# A minibinder at the strand edge of a DUF4123 protein

A tyrosine flanked by two arginines marks the binding site on our target, a DUF4123 domain-containing protein from Burkholderiaceae. All structures here are computed, and every verdict on binding is a prediction from those models rather than a measurement.

Target sequence: MIPVSVNEQLRQYGERHYGGHVLALVDGIHYQQHTGQQLTPETDRTVSLFAGTNDMALAHAGPWLVDPNTARDFLADLRELEQVRPGVIWLTTSESLERQAAKLRAHLNTRIPNGRSALLRFWDPRVLHALNAVCHGRSERELFRAADAWHYLNEGHRFTINDNGIYRRTMGASERL

Starting binder, 75 residues: MIEETEINVIVNGRVMSFNIIQNGDKYKVSAKESQKVDKDLAEFLEEINSKGELEGKPFDEAAELIKEKLDEIYK

A model of the two together, with the target as the first chain:
């Protein structure tokens, strides 16, 4: 089941934006560790962010997008995974599964000071959280604009990041559901 | 139902921190204890809380309005 706080954000988003929905950004290693199975590409259900990139051979261990509306059979596993490992980020977006994947792929590599590229692990909630804490300029926040909002658990708290900043919403009853 | 949100807003490349309490259609915005409050921020907080500008708005719209006003004040 999609988290209650994410559903509330989607409801508000849908009142303002036609075609809004939620996708799950899933860590392939954590998914395999939790379920004993690898994510595989499935039309309209799952897509690897490493597909079609230099990292394609590592796709099973990389980031995946999953559409919880077409892939409802994944929801229980994703909810459990989110609670026990830093392996799930929920995205609010108006983009299709494939177009959202394309937007995220643009951010997989970042230039580091020694002139080389490094893989930016934005699908790790702990990395995403740390990136927001240090990325304050407009160009530094391009990653966060790749989706309308990013929802995740970090150290027992549910956060939402968007272009304007970060917030932690406490809805006592909703957290217990 | 009372809902509380801690928010860190990016304003002109820096972080400004608030608590937002929502009780139905009504909002109360306060600066977090760590947030320094200058004269402009104090006036903003008094105005946003006293004039009902956020009343009845969904949270996302209220947060956007707060951001817009802060961007103008601290541009």
């Amino acid at each position: 089941m999609i988290p209650v706080s994410v559903n509330e954000q989607l409801r508000q988003y849908g009142e303002r934006h036609y075609g809004g929905h939620v996708l799950a950004l899933v860590d392939g290693i954590h998914y395999q560790q939790h379920t004993g199975q690898q994510l595989t590409p499935e039309t309209d259900r799952t897509v690897s962010l490493f597909a079609g990139t230099n990292d394609m051979a590592l796709a099973h261990a990389g980031p995946w997008l999953v559409d919880p509306n077409t892939a409802r059979d994944f929801l229980a596993d994703l909810r459990e995974l989110e609670q026990v490992r830093p392996g799930v980020i929920w995205l609010t977006t108006s983009e299709s599964l494939e177009r959202q994947a394309a937007k995220l792929r643009a951010h997989l590599n970042t230039r580091i000071p020694n002139g080389r590229s490094a893989l930016l692990r934005f699908w790790d909630p702990r990395v995403l959280h740390a990136l927001n804490a240090v990325c304050h300029g407009r160009s530094e926040r391009e990653l966060f604009r790749a989706a309308d909002a990013w929802h995740y658990l970090n150290e027992g708290h549910r956060f939402t990041i968007n272009d304007n900043g970060i917030y932690r919403r406490t809805m006592g009853a909703s957290e217990r559901l | 139902m009372i809902e509380e949100t801690e928010i860190n807003v990016i304003v002109n490349g820096r972080v400004m921190s608030f608590n937002i309490i929502q009780n139905g259609d009504k909002y109360k915005v306060s600066a977090k204890e760590s947030q320094k409050v200058d004269k402009d921020l104090a006036e903003f907080l008094e105005e946003i809380n006293s004039k009902g500008e956020l009343e009845g708005k969904p949270f996302d719209e209220a947060a956007e309005l707060i951001k817009e006003k802060l961007d103008e004040i601290y541009k």

That tyrosine, target Tyr167, lies in a strand running from Ile166 to Met171, which pairs with the binder's first strand through backbone hydrogen bonds. The binder's second helix meets target Gln12, Arg16, Asn164 and Tyr167. Each variant is compared with the current lead, initially the starting binder, and its replacements carry forward only if it takes over.

## 1. Gly13Tyr + Val15Gln

With Gly13Tyr + Val15Gln, the design ranks far worse. In the lead, binder loop residue Gly13 grazes target His136, and Val15 in the second strand rests against it. The variant cannot be placed reliably, so its contacts are unknown. Tyrosine may crowd the loop, or polar glutamine may spoil a nonpolar contact.

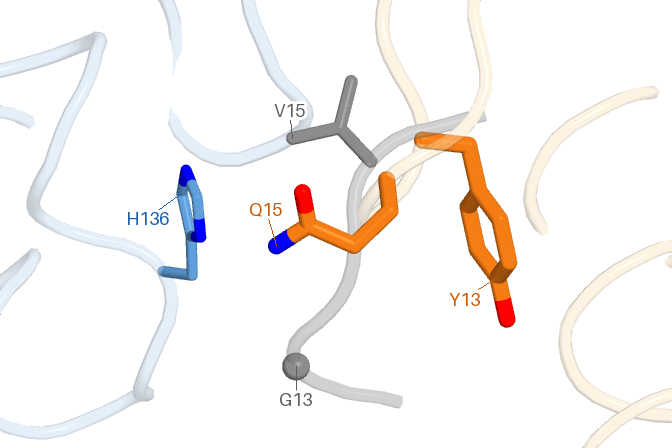
Gly13Tyr + Val15Gln overlaid on the lead's pose near target His136, with old side chains gray, new ones orange and target residues blue. Dashes in these pictures mark polar contacts in a single prediction; the discussion ignores those that don't recur across predictions.

## 2. Glu6Asn + Ile10Lys

Glu6Asn + Ile10Lys makes the modelled interaction much weaker, leaving no dependable pose. In the lead's first strand, Glu6 forms a salt bridge with target Arg168, while Ile10 nestles against target His136 and Arg141. Asparagine removes a complementary charge, and lysine would bring positive charge near Arg141. Either could contribute.

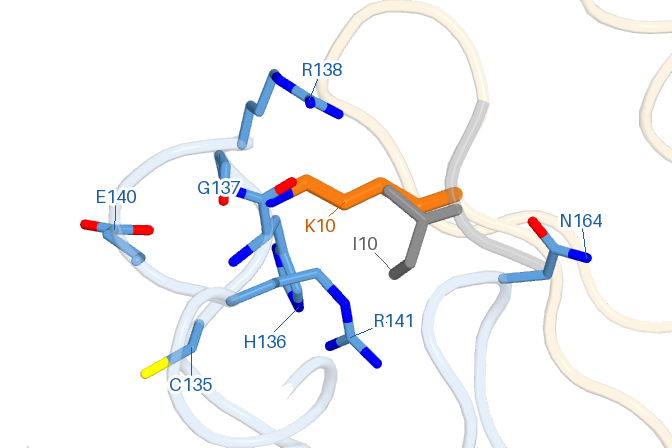
Ile10Lys overlaid on the lead's pose, near target His136, Arg141 and Asn164.

## 3. Val9Leu + Glu64Ser

Val9Leu + Glu64Ser ranks far better and becomes the current lead. Binder Val9 in the first strand and Glu64 in the second helix hardly reach target Asn164. Now the longer Leu9 lies against it, and Ser64 hydrogen-bonds to it. A closer fit around this asparagine plausibly explains the gain, though neither replacement is tested alone.

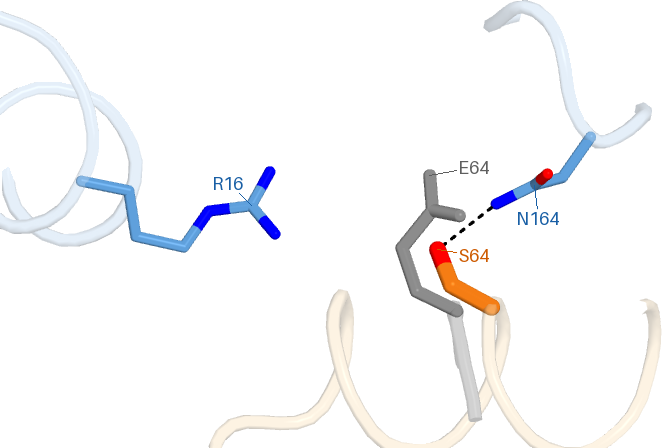
Glu64Ser beside target Arg16 and Asn164.

## 4. Leu9Lys + Lys67Arg

The modelled interaction weakens sharply with Leu9Lys + Lys67Arg. Binder Leu9 and second-helix Lys67 both touch target Asn164 in the lead, but the variant has no trustworthy placement. A charge may be costly where leucine fits, or arginine's broader tip may crowd the site.

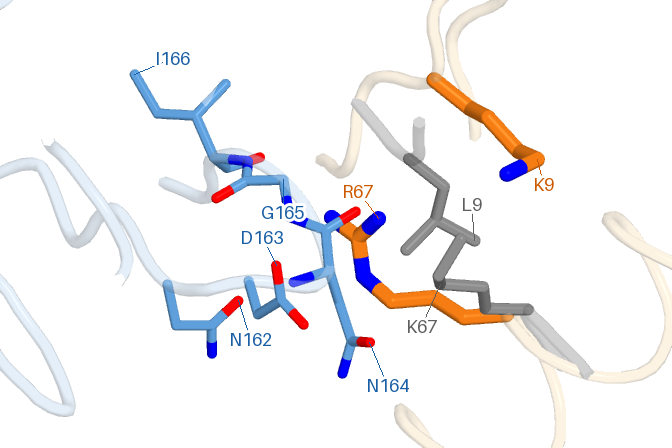
Leu9Lys + Lys67Arg overlaid on the lead's pose, along target Asn162 to Ile166.

## 5. Glu6Arg + Phe59Leu

Glu6Arg + Phe59Leu ranks worse. Binder position 6 keeps its backbone hydrogen bond with target Arg168, but the salt bridge gives way to two neighbouring positive charges. In the second helix, Leu59 still contacts target Tyr167. Repulsion is the likelier cause, although losing the aromatic ring may matter too.

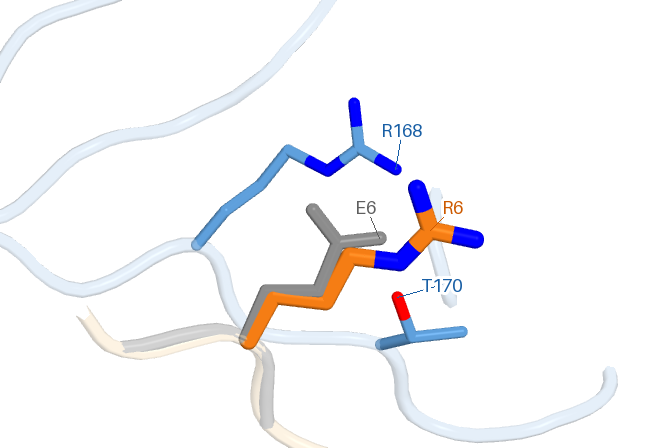
Glu6Arg with target Arg168 and Thr170.

## 6. Thr5Tyr + Gly13Asn

Thr5Tyr + Gly13Asn makes the modelled interaction much stronger, and this variant takes over as the current lead. Binder Thr5, in the first strand, already touches target Tyr167 and hydrogen-bonds to Arg169. Tyr5 does both and also lies against Arg169, as a broad ring with a polar tip is suited to do. In the binder's loop, Asn13 settles against target Gly137, whereas glycine only skims His136.

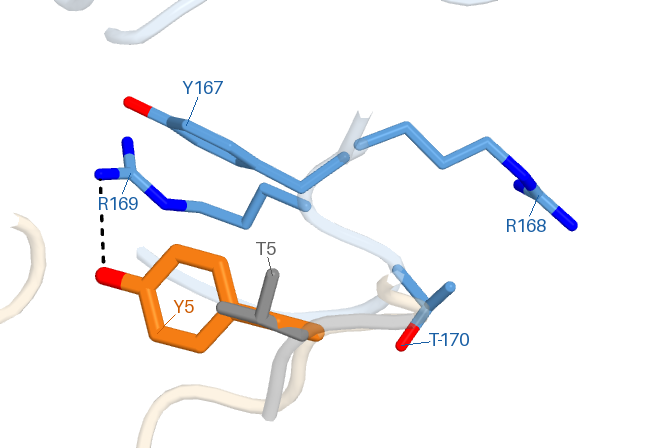
Thr5Tyr beside target Tyr167 to Thr170.

## 7. Glu4Val + Asp60Lys

The variant carrying Glu4Val + Asp60Lys ranks far worse. In the binder's first strand, Val4 keeps the hydrogen bonds to target Thr170 but loses both the backbone bond and the packing with Met171. In the second helix, Asp60's salt bridge with target Arg16 disappears, and Lys60 merely brushes target Tyr13. Both losses probably count.

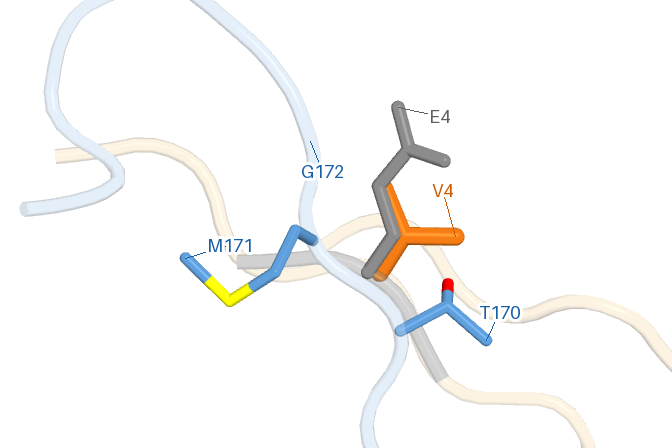
Glu4Val with target Thr170, Met171 and Gly172.

## 8. Glu4Leu + Lys67Thr

Glu4Leu + Lys67Thr weakens the modelled interaction. Binder Leu4 still leans on target Met171 but lacks Glu4's backbone bond to it. Thr67 scarcely reaches target Asn164, suggesting that lysine's length is useful at that binder position.

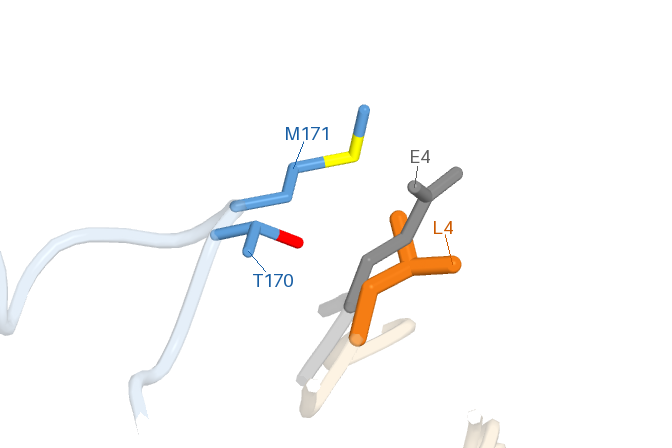
Glu4Leu beside target Thr170 and Met171.

## 9. Tyr5Asn + Glu6Met

With Tyr5Asn + Glu6Met, the ranking is far worse. Binder Asn5 touches target Arg169 and hydrogen-bonds to the Thr170 backbone, but leaves Tyr167. Neutral Met6 stays against target Arg168 without a salt bridge, and binder Glu4 loses a backbone bond with Thr170. New contacts from binder Phe59 and Ala63 apparently cannot offset these losses along the strand.

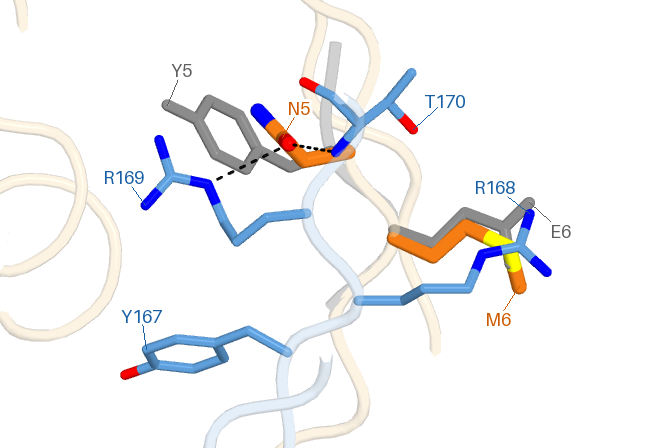
Tyr5Asn + Glu6Met opposite target Tyr167 to Thr170.

## 10. Tyr5Glu + Phe59Met

Tyr5Glu + Phe59Met gives a much weaker modelled interaction. Binder Glu5 gains a salt bridge with target Arg169, yet both replaced positions lose their hold on Tyr167, which binder Ala63 now touches. An added charge pair seems a poor substitute for two aromatic rings around the target's tyrosine.

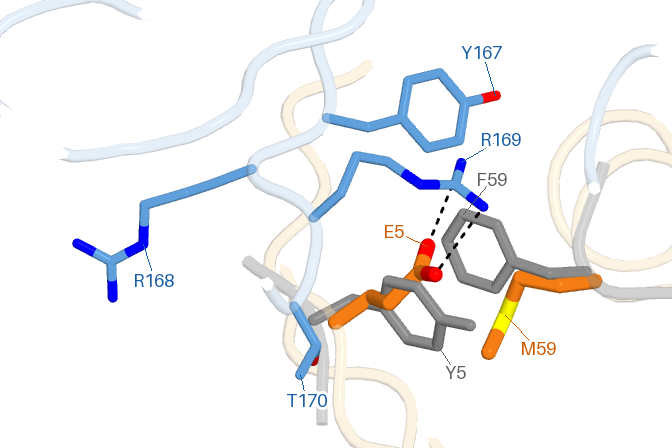
Tyr5Glu + Phe59Met with target Tyr167 to Thr170.

## 11. Asn13Thr + Glu61Leu

Asn13Thr + Glu61Leu ranks worse than the current lead. Binder Thr13 makes only glancing contact with target His136 and Gly137. In the second helix, Leu61 rests on target Arg16 as Glu61 does, but cannot form its salt bridge. That lost charge pair is a plausible cause.

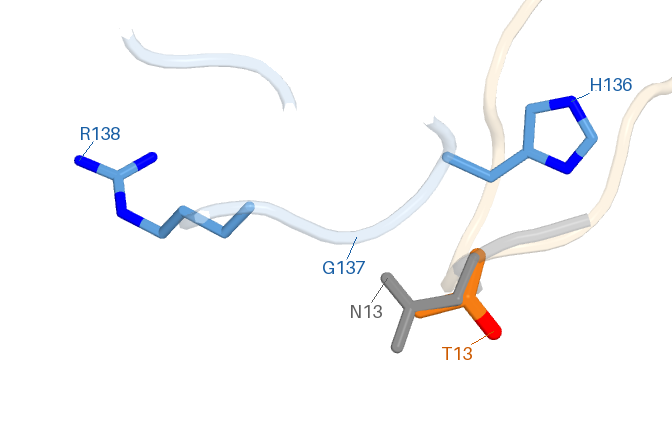
Asn13Thr near target His136, Gly137 and Arg138.

## 12. Ile7Ala + Asn13Gly

Ile7Ala + Asn13Gly leaves the ranking about the same, and the current lead stays. First-strand Ala7 largely gives up isoleucine's contact with target Tyr167, Gly13 leaves target Gly137, and binder Ser64 loses its hydrogen bond. The contacts do not explain why this costs so little. The result does hint that Tyr5 supplies most of the gain in variant 6.

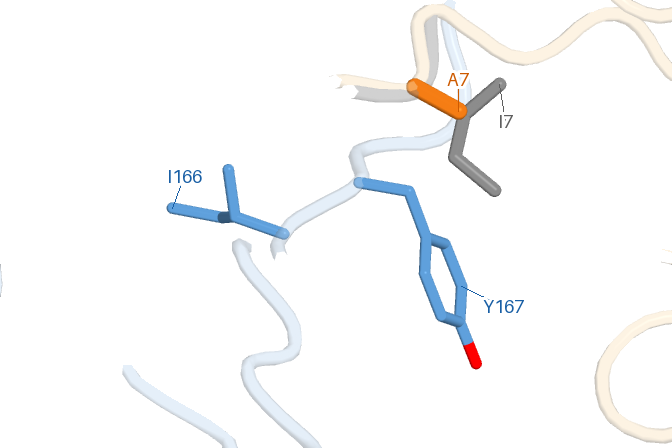
Ile7Ala beside target Ile166 and Tyr167.

## 13. Tyr5Trp + Asn8Met

The modelled interaction gets weaker with Tyr5Trp + Asn8Met. Binder Trp5 covers target Tyr167 and Arg169 but makes no hydrogen bond to the arginine. Further along the strand, Met8 preserves Asn8's backbone bond and packing with target Ile166. This points to tyrosine's hydrogen bond, without ruling out a cost at position 8.

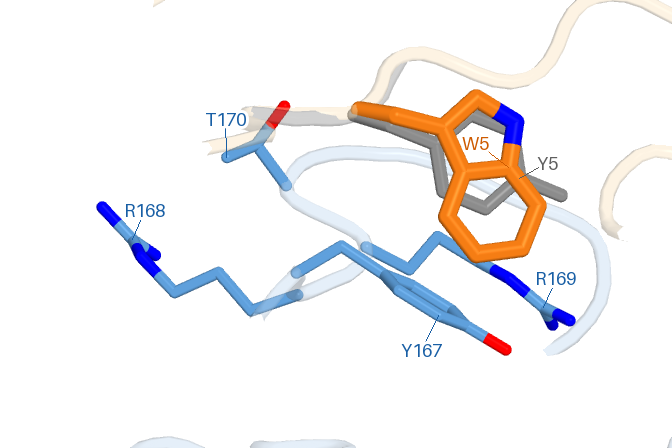
Tyr5Trp against target Tyr167 to Thr170.

## 14. Tyr5Thr + Lys32Ser

Tyr5Thr + Lys32Ser ranks worse. Binder Thr5 keeps contact with target Tyr167 but here loses Arg169. Binder loop position 32 has no lasting target contact with either side chain, so the drop most likely comes from removing the tyrosine.

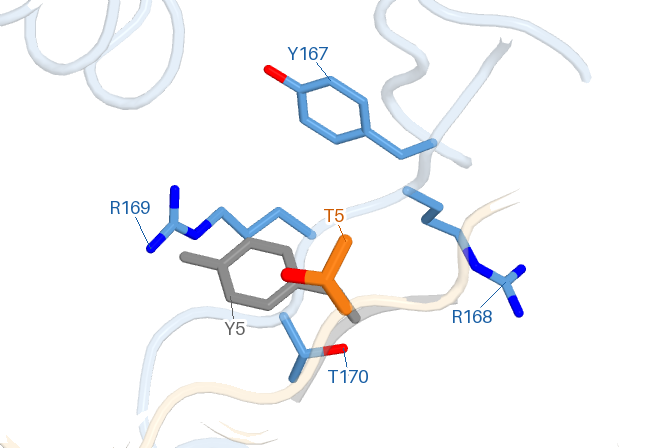
Tyr5Thr alongside target Tyr167 to Thr170.

## 15. Glu4Asp + Asp60Gly

After Glu4Asp + Asp60Gly, the modelled interaction is weaker. Binder Asp4 keeps its charge and its backbone pairing with target Thr170 but loses Met171, perhaps because it is shorter. Gly60 trades the salt bridge with target Arg16 for a backbone hydrogen bond to Gln12, and glycine may also loosen the binder's helix.

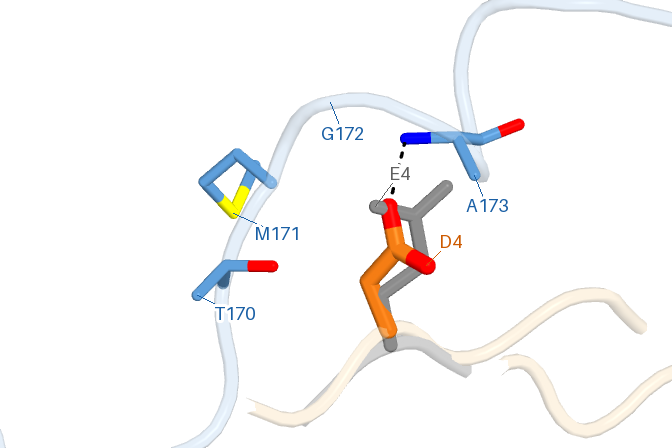
Glu4Asp near target Thr170 to Ala173.

## 16. Phe59Met + Asp60Asn

Phe59Met + Asp60Asn produces a worse ranking. Binder Met59 loses the packing against target Tyr167 and only grazes Gln12. Asn60 resembles aspartate in shape but is neutral, so the salt bridge with target Arg16 goes. Either loss could explain the result.

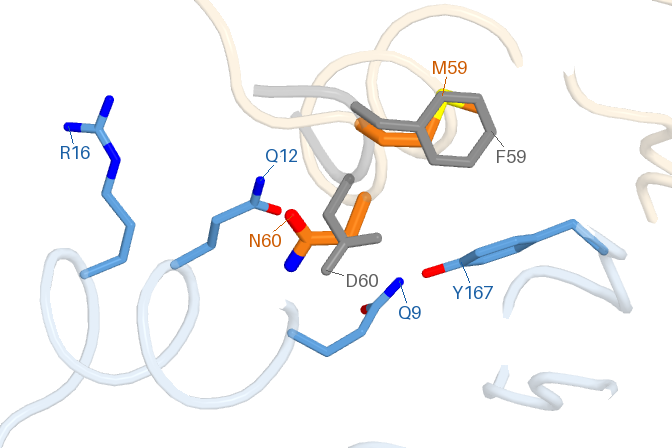
Phe59Met + Asp60Asn among target Gln9, Gln12, Arg16 and Tyr167.

## What this target wants from a binder

The best design is variant 6, which carries Thr5Tyr + Val9Leu + Gly13Asn + Glu64Ser relative to the start. It ranks far better than the starting binder, and its interface is predicted with confidence.

Final sequence: MIEEYEINLIVNNRVMSFNIIQNGDKYKVSAKESQKVDKDLAEFLEEINSKGELEGKPFDEAASLIKEKLDEIYK

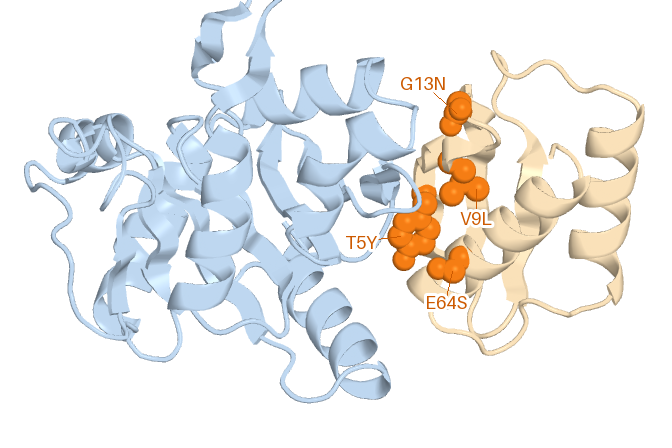
The final complex, with the target pale blue, the binder pale orange and side chains that differ from the start as orange spheres.

The predictions favor a binder strand paired with the target through the backbones of binder positions 4, 6, 8 and 10. On that framework, tyrosine is the best residue tried at binder position 5, covering target Tyr167 and Arg169 while hydrogen-bonding to the arginine. Binder Phe59 adds a second ring against Tyr167.

They also favor acidic side chains facing the target's arginines: binder Glu6 at Arg168, and Asp60 and Glu61 at Arg16. Binder Glu3 pairs with Arg169, though it is never varied, and glutamate at position 4 best preserves the contacts with target Met171. Around target Asn164, the preferred binder set is a nonpolar Leu9, a small polar Ser64 and a long Lys67, with nonpolar Ile10 and Val15 against target His136 nearby.

Binder positions 7 and 13 appear to tolerate smaller residues. The predictions argue against positive charge near the target's arginines, against polar or charged residues at binder positions 9, 10 and 15, and against removing the rings around Tyr167. Because replacements always come in pairs, each preference at a single position remains an inference.